User: A lone tryptophan sits among tyrosines, asparagines and charged residues at the binding site of this target, a DNA-binding response regulator from a Marinimicrobia bacterium.

The target sequence is: MRLLLVEDEPAIGSYIQEHFQDLGYSVIWVRTYEDALETAVVEEFDCIILDRRLPDQDGLELCRELRQQGNNTPVLVLTALSGVDQRVEGLHLGADDYLAKPFDMDELAARVQALIRRSSYRNQPNLTIRNITLNSMTRTVTIDQRQVALSNREFLLLEYLMRHADQALTRSQILEHVWEGQQASDTNIVDVYINYIRKKIDIDGQPSNIETVRGYGYRFRYED

The starting minibinder is: QTQAERDEQEFENFRDRILLRAYRAAKRRGGNDDPPGALENFELSEEDEEEYRDFRRRLRERR

The predicted pose of the binder on its target:
């Protein structure tokens, strides 16, 4: 696994680099926006750890520039700023996660690993989680190697959840992605379709494949 | 998008409207949980199913 670390402070940068190298990562460490952009254009990385405050430019501009070039490498932003509005701004500019300074190194590593895993699932034409295999090319789903019949909407909903496994998705996100604005803004239809999918894919006496996140939405369960 | 694909989309949209109508009625009886307990026993009535079948038949006959 290859990481690009963009951090201008030597003590923080070396501390992060050494930690991830001990975990078995290859870490390229640069200290400026310009060096980061040059490196990210010519090399491929599994994740970018990006300090927002850089000596030559706001680090979030790197995220915007990469996305404009069609580069979807996961980006985790480190910032001294805390607050919902600033995290929402970063996500709108293409950052995948945010971590406030000071941070726990084990938390940083866990978030990086989660981003790499989610990116892998988002791009696969075939996706297998536990006993469920989804094939986007043939639009088929199998459970324990038996094909399960899903409607078009049920398939799209299950695909969306599985490609975002262990990420909680709001009812509104699900509605917008699966129904593409063809339904009035009534998220109740999401609950009905989740119920139908659970009846088709869940095994009696076992936890559901799809978890309810109360007051928020749903999450496809990755681990068992 | 083919005509068959547009027809299937129209069928799904119509069924969704019926589902929402039936679900909202069930939810009013079932309470305020998230997800509502009304989903555990949620079923379309025979009248709702017949309405969907009639819509599907009429749309296919236009083709």
């Amino acid at each position: 696994m290859r990481l690009l670390l963009v951090e201008d402070e030597p003590a923080i940068g070396s501390y992060i680099q050494e930690h991830f190298q001990d975990l078995g990562y290859s870490v390229i460490w640069v200290r400026t926006y310009e060096d980061a952009l040059e490196t990210a254009v010519v090399e491929e990385f599994d994740c970018i750890i990006l300090d927002r405050r850089l000596p030559d430019q706001d680090g979030l501009e790197l995220c915007r520039e990469l996305r404009q070039q069609g580069n979807n490498t996961p980006v985790l932003v480190l910032t001294a700023l805390s607050g919902v509005d600033q995290r929402v701004e970063g996500l709108h500019l293409g950052a995948d996660d945010y971590l406030a300074k000071p941070f726990d190194m084990d938390e940083l590593a866990a978030r990086v690993q989660a981003l790499i895993r989610r990116s892998s699932y988002r791009n696969q034409p075939n996706l297998t989680i536990r006993n469920i295999t989804l094939n986007s090319m043939t639009r088929t789903v199998t459970i324990d190697q038996r094909q399960v019949a899903l409607s078009n909407r049920e398939f799209l909903l299950l695909e969306y959840l599985m490609r975002h496994a262990d990420q909680a998705l709001t009812r509104s996100q699900i509605l917008e992605h699966v129904w593409e604005g063809q339904q009035a803004s009534d998220t109740n239809i999401v609950d009905v379709y989740i119920n139908y999918i659970r009846k088709k894919i869940d095994i009696d006496g076992q936890p559901s494949n799809i978890e309810t996140v109360r007051g928020y939405g749903y999450r496809f369960r990755y681990e068992d | 998008q083919t005509q068959a694909e547009r027809d299937e989309q129209e069928f799904e949209n119509f069924r969704d409207r019926i589902l929402l109508r039936a679900y909202r009625a069930a939810k009013r009886r079932g309470g305020n949980d998230d997800p509502p307990g009304a989903l555990e026993n949620f079923e379309l009535s025979e009248e709702d199913e017949e309405e969907y079948r009639d819509f599907r038949r009429r749309l296919r006959e236009r083709r």

How do they meet?

Expert: Every structure and binding outcome here is computed, not measured. The binder's first helix lies along the site, its Asp16 reaching the target's Trp179, Arg153 and Tyr193, while its short second helix meets the target's Val192 and Asn195. Residues numbered above 150 are the target's, and the rest are the binder's. Each step is compared with the parent, the best design so far.

User: If the binder carries phenylalanine in place of Leu19, glycine in place of Leu20 and tyrosine in place of Phe42, does binding strengthen?

Expert: No, it is predicted to weaken sharply. In the parent, Leu19 rests against Ile189, Val192, Tyr193 and Tyr196, Leu20 against Asp186, Asn188 and Ile189, and Phe42 against Val192. The variant has no reliable placement. Larger side chains may crowd the site, while glycine removes packing and may loosen the helix.

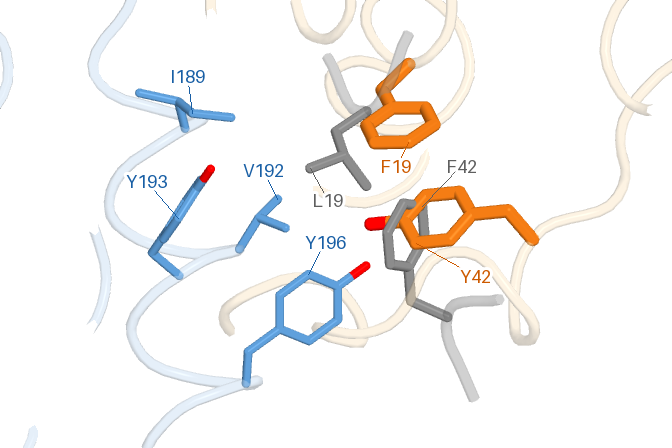
Phenylalanine 19 and tyrosine 42 overlaid on the parent's pose near Val192 and Tyr196, with old side chains gray, new ones orange and target residues blue. These views use one predicted model apiece and draw its polar contacts as dashes; the description keeps to bonds found in a majority of the models.

User: Would leucine in place of Asp16, glycine in place of Leu20 and serine in place of Leu39 make any difference?

Expert: Yes, predicted binding is far weaker, with no dependable pose. Leucine cannot reproduce Asp16's salt bridge to Arg153 or its hydrogen bonds to Trp179 and Tyr193. The other mutations remove hydrophobic bulk, including Leu39's against Asp191, Val192 and Asn195, so blame may be shared.

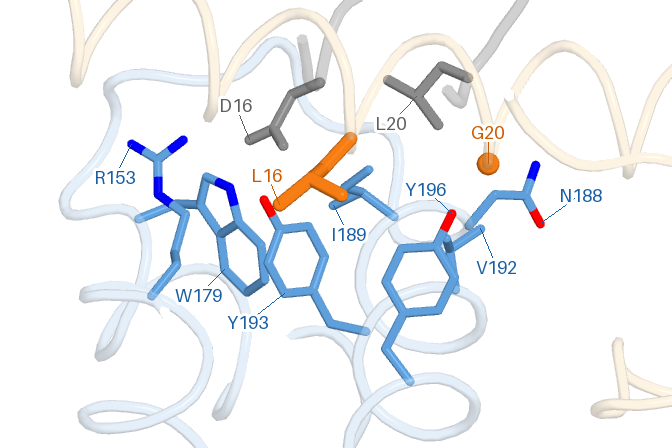
Leucine 16 and glycine 20 overlaid on the parent's pose near Arg153, Trp179 and Ile189.

User: Is a variant with alanine in place of Leu20, tryptophan in place of Arg24 and tyrosine in place of Asp34 expected to keep, gain or lose binding?

Expert: It is likely to lose a great deal. The parent's Arg24 pairs with Asp186, and Asp34 with Arg171. Neutral rings cannot form those salt bridges, and alanine offers Ile189 less surface, which may explain why no convincing complex emerges.

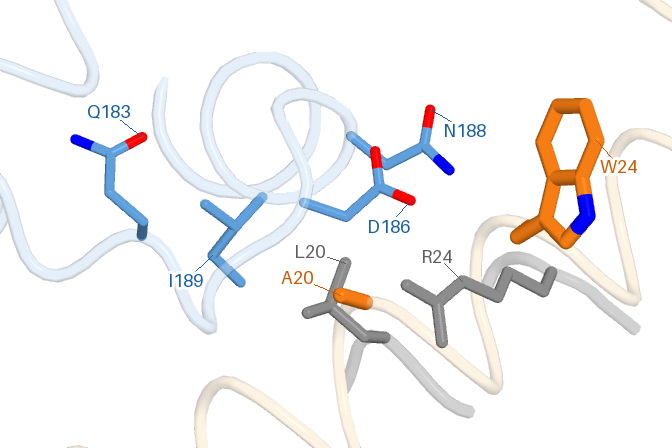
Alanine 20 and tryptophan 24 near Asp186, Asn188 and Ile189.

User: I'm considering glutamine in place of Glu8, aspartate in place of Glu12 and alanine in place of Leu19. Worth it?

Expert: Probably, yes: a gain is predicted, and this becomes the parent. Position 8 has no lasting contact either way, Asp12 loses the hydrogen bond to Arg153's backbone, and Ala19 only grazes Val192 and Tyr196. However, Tyr23 now hydrogen-bonds to Asp191, Phe42 reaches Asn195, and Glu43 meets Lys199. Smaller side chains may let the binder settle better.

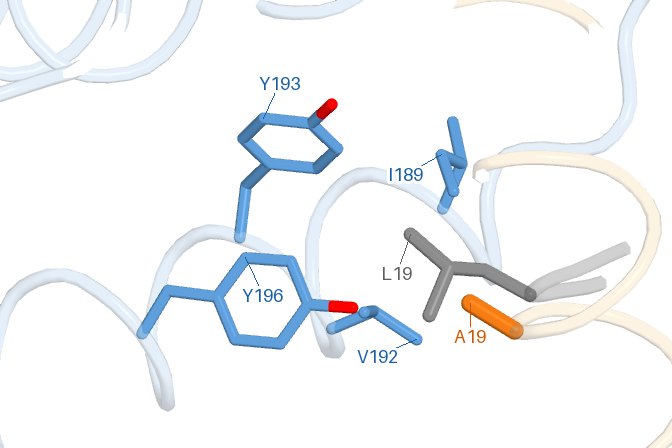
Alanine in place of Leu19, near Val192 and Tyr196.

User: Tell me what methionine in place of Pro36, alanine in place of Phe42 and arginine in place of Glu49 do to affinity.

Expert: They lower predicted affinity steeply, leaving the pose uncertain. In the parent, Pro36 brushes Arg171, Glu49 makes no stable contact, and Phe42 lies against Val192 and Asn195. These contacts don't identify the cause.

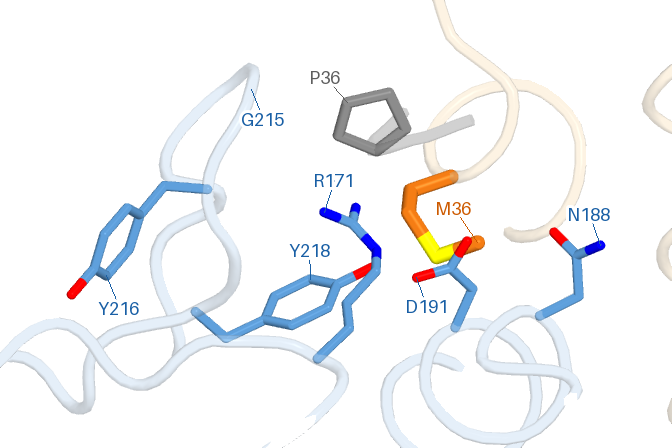
Methionine 36 overlaid on the parent's pose near Arg171 and Asp191.

User: With alanine in place of Phe42 and leucine in place of Tyr52, does binding get stronger?

Expert: Yes, it is predicted to, making this the parent. Position 52 stays off the interface. Position 42 gives up its ring packing, and its backbone hydrogen bond moves from Lys199 to Tyr196. The binder shifts: Tyr23 leaves Asp191, but Asp12 hydrogen-bonds to Asn152 and Arg15 to Ser151. Losing the ring, then, cannot alone explain the previous step.

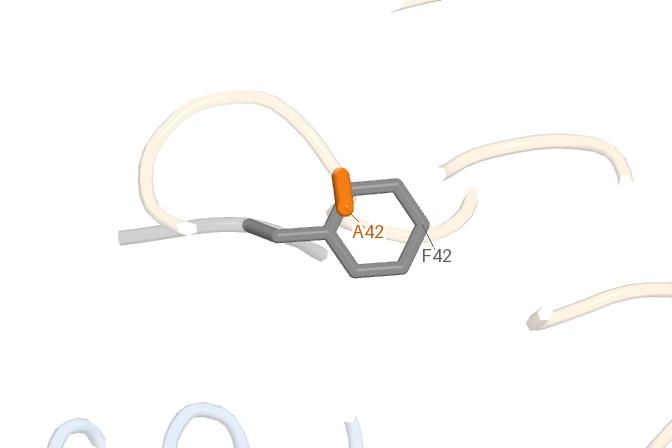
Alanine in place of Phe42, with the old binder overlaid on the new pose.

User: Would methionine in place of Pro36 and alanine in place of Leu39 change binding?

Expert: Yes, the modelled binding is weaker. Met36 takes over Leu39's packing against Asp191, Val192 and Asn195, while Ala39 retains only Val192. Glu40 gains a salt bridge to Lys199, but Arg15 loses Ser151 and Asp12 its packing on Asn152, which may outweigh that gain.

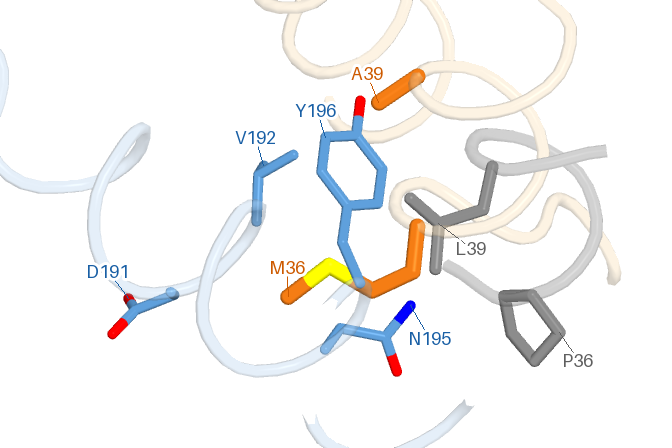
Methionine 36 and alanine 39 near Asp191, Val192 and Asn195, with the old binder overlaid on the new pose.

User: What is expected from phenylalanine in place of Asp16 and tyrosine in place of Ala19?

Expert: A large loss of binding is likely, and no trustworthy pose appears. Phenylalanine cannot supply Asp16's polar bonds, and tyrosine may be too big where Ala19 sits against Tyr196.

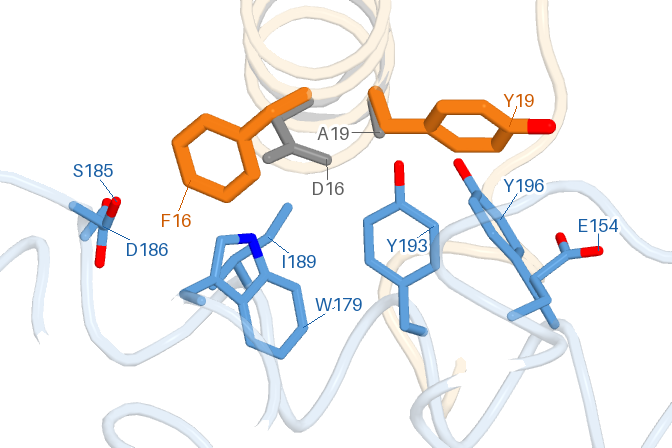
Phenylalanine 16 and tyrosine 19 overlaid on the parent's pose near Trp179, Tyr193 and Tyr196.

User: How about alanine in place of Gly30, methionine in place of Pro36 and alanine in place of Leu39? Worthwhile?

Expert: Probably, since binding is predicted to improve, and all three carry forward. Met36, unlike the proline, packs against Asp191 and Tyr218. Ala39 keeps Asp191 and Val192 but loses Asn195, and Ala42 gains Val192. Only Ala30 separates this from the weaker variant two steps ago. It makes no steady target contact, so it may act by firming up the first helix.

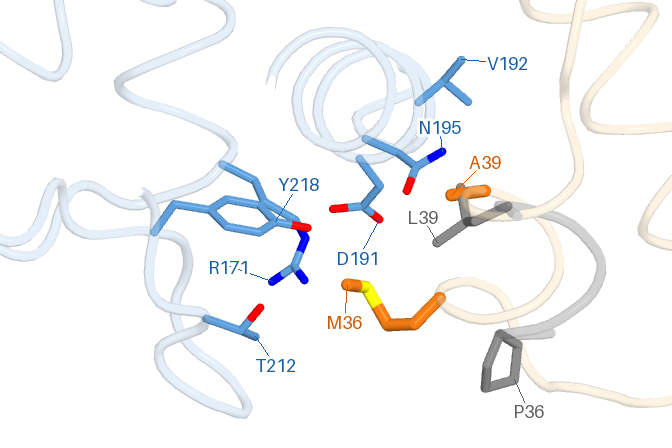
Methionine 36 and alanine 39 near Asp191, Val192 and Tyr218.

User: Tell me the effect of glycine in place of Asp12, glutamine in place of Asn13 and glutamine in place of Glu40.

Expert: Predicted affinity falls far, and the binder finds no clear placement. In the parent, Asp12 hydrogen-bonds to Asn152, Asn13 to Arg153, and Glu40 lies against Asn195. Glycine cannot make that side-chain bond, and removing two acids may reduce attraction to the site's arginines and lysines.

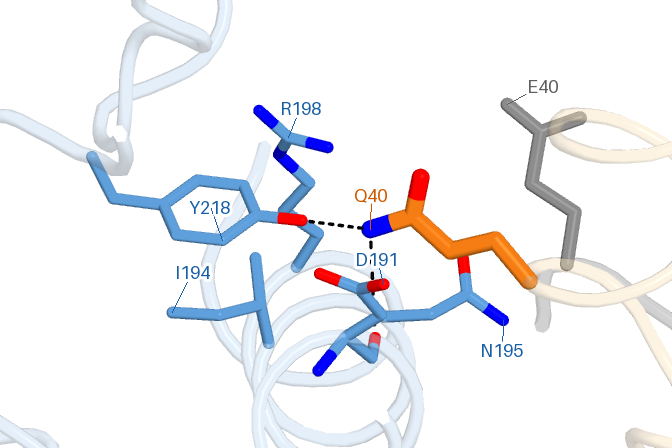
Glutamine in place of Glu40, near Asn195 and Arg198.

User: If the binder has glycine in place of Asn32 and alanine in place of Gly37, does it bind more strongly?

Expert: Yes, by prediction, and this is the new parent. Neither position steadily touches the target before or after, so contacts don't explain it. Glycine may ease the loop's turn, and alanine may stabilize the second helix.

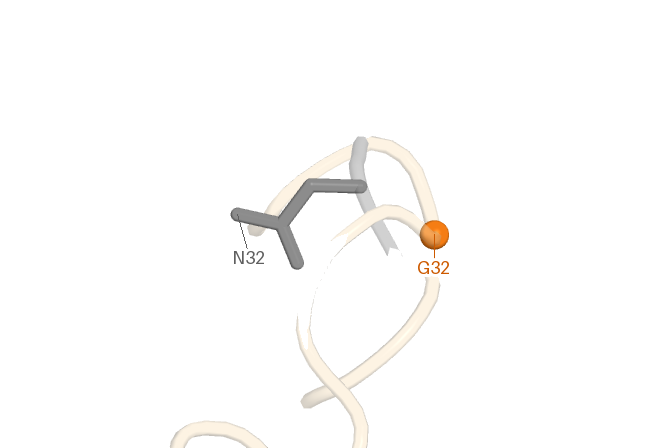
Glycine in place of Asn32.

User: Would lysine in place of Arg15 and aspartate in place of Glu40 leave binding any different?

Expert: Yes, much weaker in the prediction, despite preserving both charges. Arg15 hydrogen-bonds to Ser151 and Tyr193 and forms a salt bridge with Glu154, whereas lysine merely skims Ser151 and Tyr193. Asp40 keeps the backbone bond to Lys199 and hydrogen-bonds to Asn195. The likelier cost is losing arginine's broad tip, which can engage several partners.

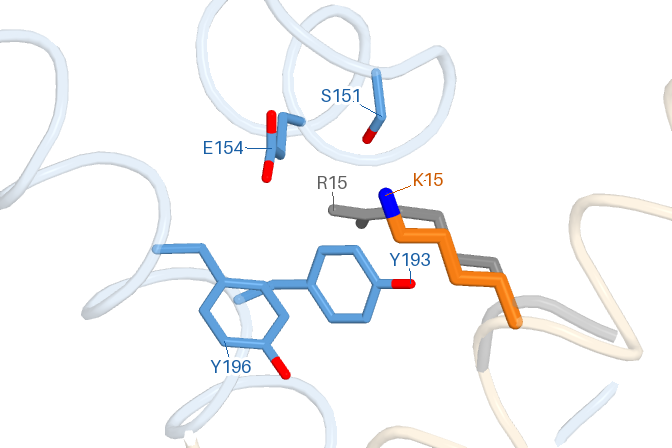
Lysine in place of Arg15, near Ser151, Glu154 and Tyr193.

User: Should serine in place of Ala19 and glutamate in place of Ala39 keep, gain or lose binding?

Expert: A heavy loss is expected. Ser19 adds a hydrogen bond to Tyr196, but Glu39 abandons Asp191 and Val192, scarcely reaching Asn195, and Arg15 loses its bond to Tyr193. An acid probably fits poorly beside the negative Asp191 and hydrophobic Val192.

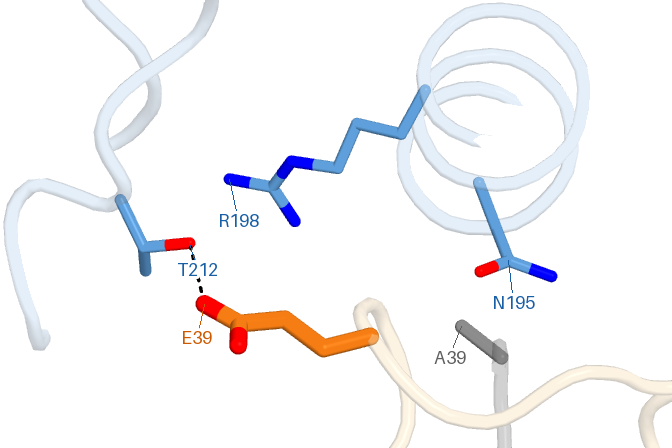
Glutamate in place of Ala39, near Asn195 and Arg198, with the old binder overlaid on the new pose.

User: I'm thinking about valine in place of Leu20 and aspartate in place of Ala39. Worth trying?

Expert: Probably not; binding is predicted to drop sharply, without a credible pose. Aspartate again brings negative charge toward Asp191. Valine is shorter than the leucine covering Ile189 and less suited to a helix, so either mutation could contribute.

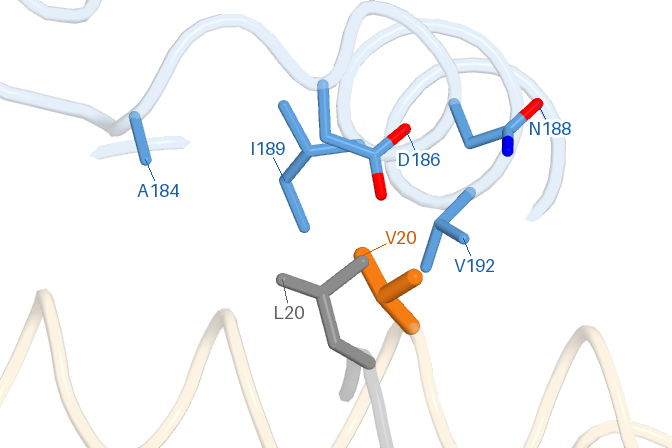
Valine in place of Leu20, near Asp186 and Ile189.

User: Tell me how glutamate in place of Arg15 and proline in place of Ala42 affect affinity.

Expert: They greatly lower it in the model. Glu15 loses arginine's bonds and may be repelled by Glu154. Pro42 hardly touches Val192 and loses the backbone hydrogen bond to Tyr196. Arg24 regains its salt bridge with Asp186, apparently too little to compensate.

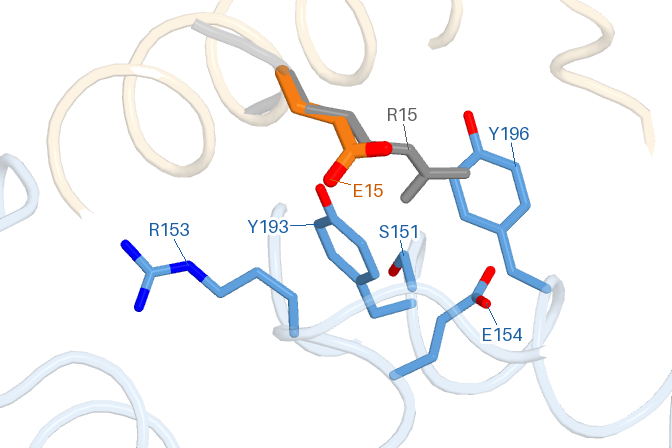
Glutamate in place of Arg15, near Ser151, Glu154 and Tyr193.

User: With valine in place of Leu20 and glycine in place of Ala39, would binding strengthen?

Expert: No, it is predicted to weaken greatly. Val20 still touches Ile189 and adds Asp186, but Gly39 loses steady contact with the target. The binder shifts, breaking Arg15's bond to Ser151. Alanine's methyl group may help seat the second helix against Val192.

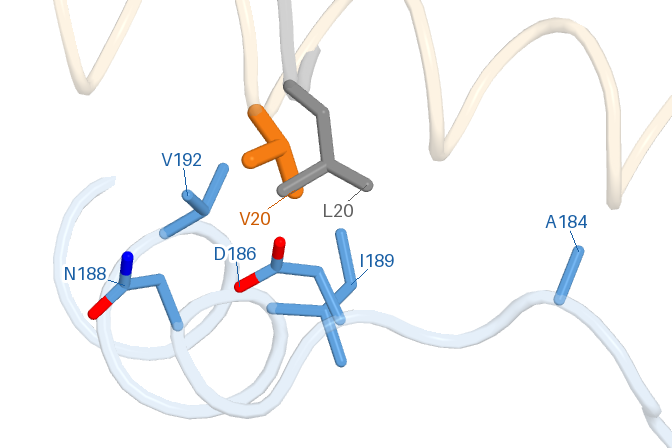
Valine in place of Leu20, near Asp186, Asn188 and Ile189.

User: Which design comes out best?

Expert: The one that adds glycine 32 and alanine 37. Its interface is confidently modelled, and it is predicted to bind far better than the start.

Its sequence is: QTQAERDQQEFDNFRDRIALRAYRAAKRRAGGDDPMAAAENAELSEEDEEELRDFRRRLRERR

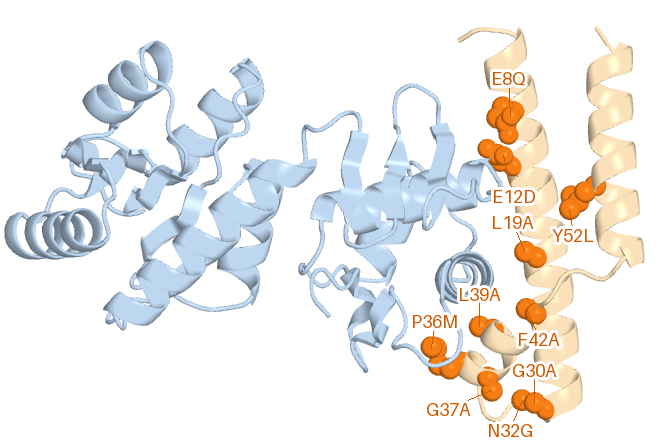
The final complex, with the target pale blue, the binder pale orange and side chains that differ from the start as orange spheres.

User: What does this target want from a binder?

Expert: The predictions favor a polar network on the first helix: Asp16 for Arg153, Trp179 and Tyr193; Arg15 for Ser151, Glu154 and Tyr193; Asp12 for Asn152; and Asn13 for Arg153. Beside it, they favor Leu20 on Ile189, Tyr23 on Asn188 and Val192, and small alanines at 19, 39 and 42 against Val192 and Tyr196. Met36 meets Asp191, while Glu40 and Glu43 engage Asn195 and Lys199. Away from the interface, alanines at helical positions 30 and 37 appear helpful.

They disfavor hydrophobic residues at 16, lysine or glutamate at 15, aromatic rings at 19, smaller residues at 20, acids or glycine at 39, and proline at 42. These mutations all come in combinations, so their individual effects remain inferences.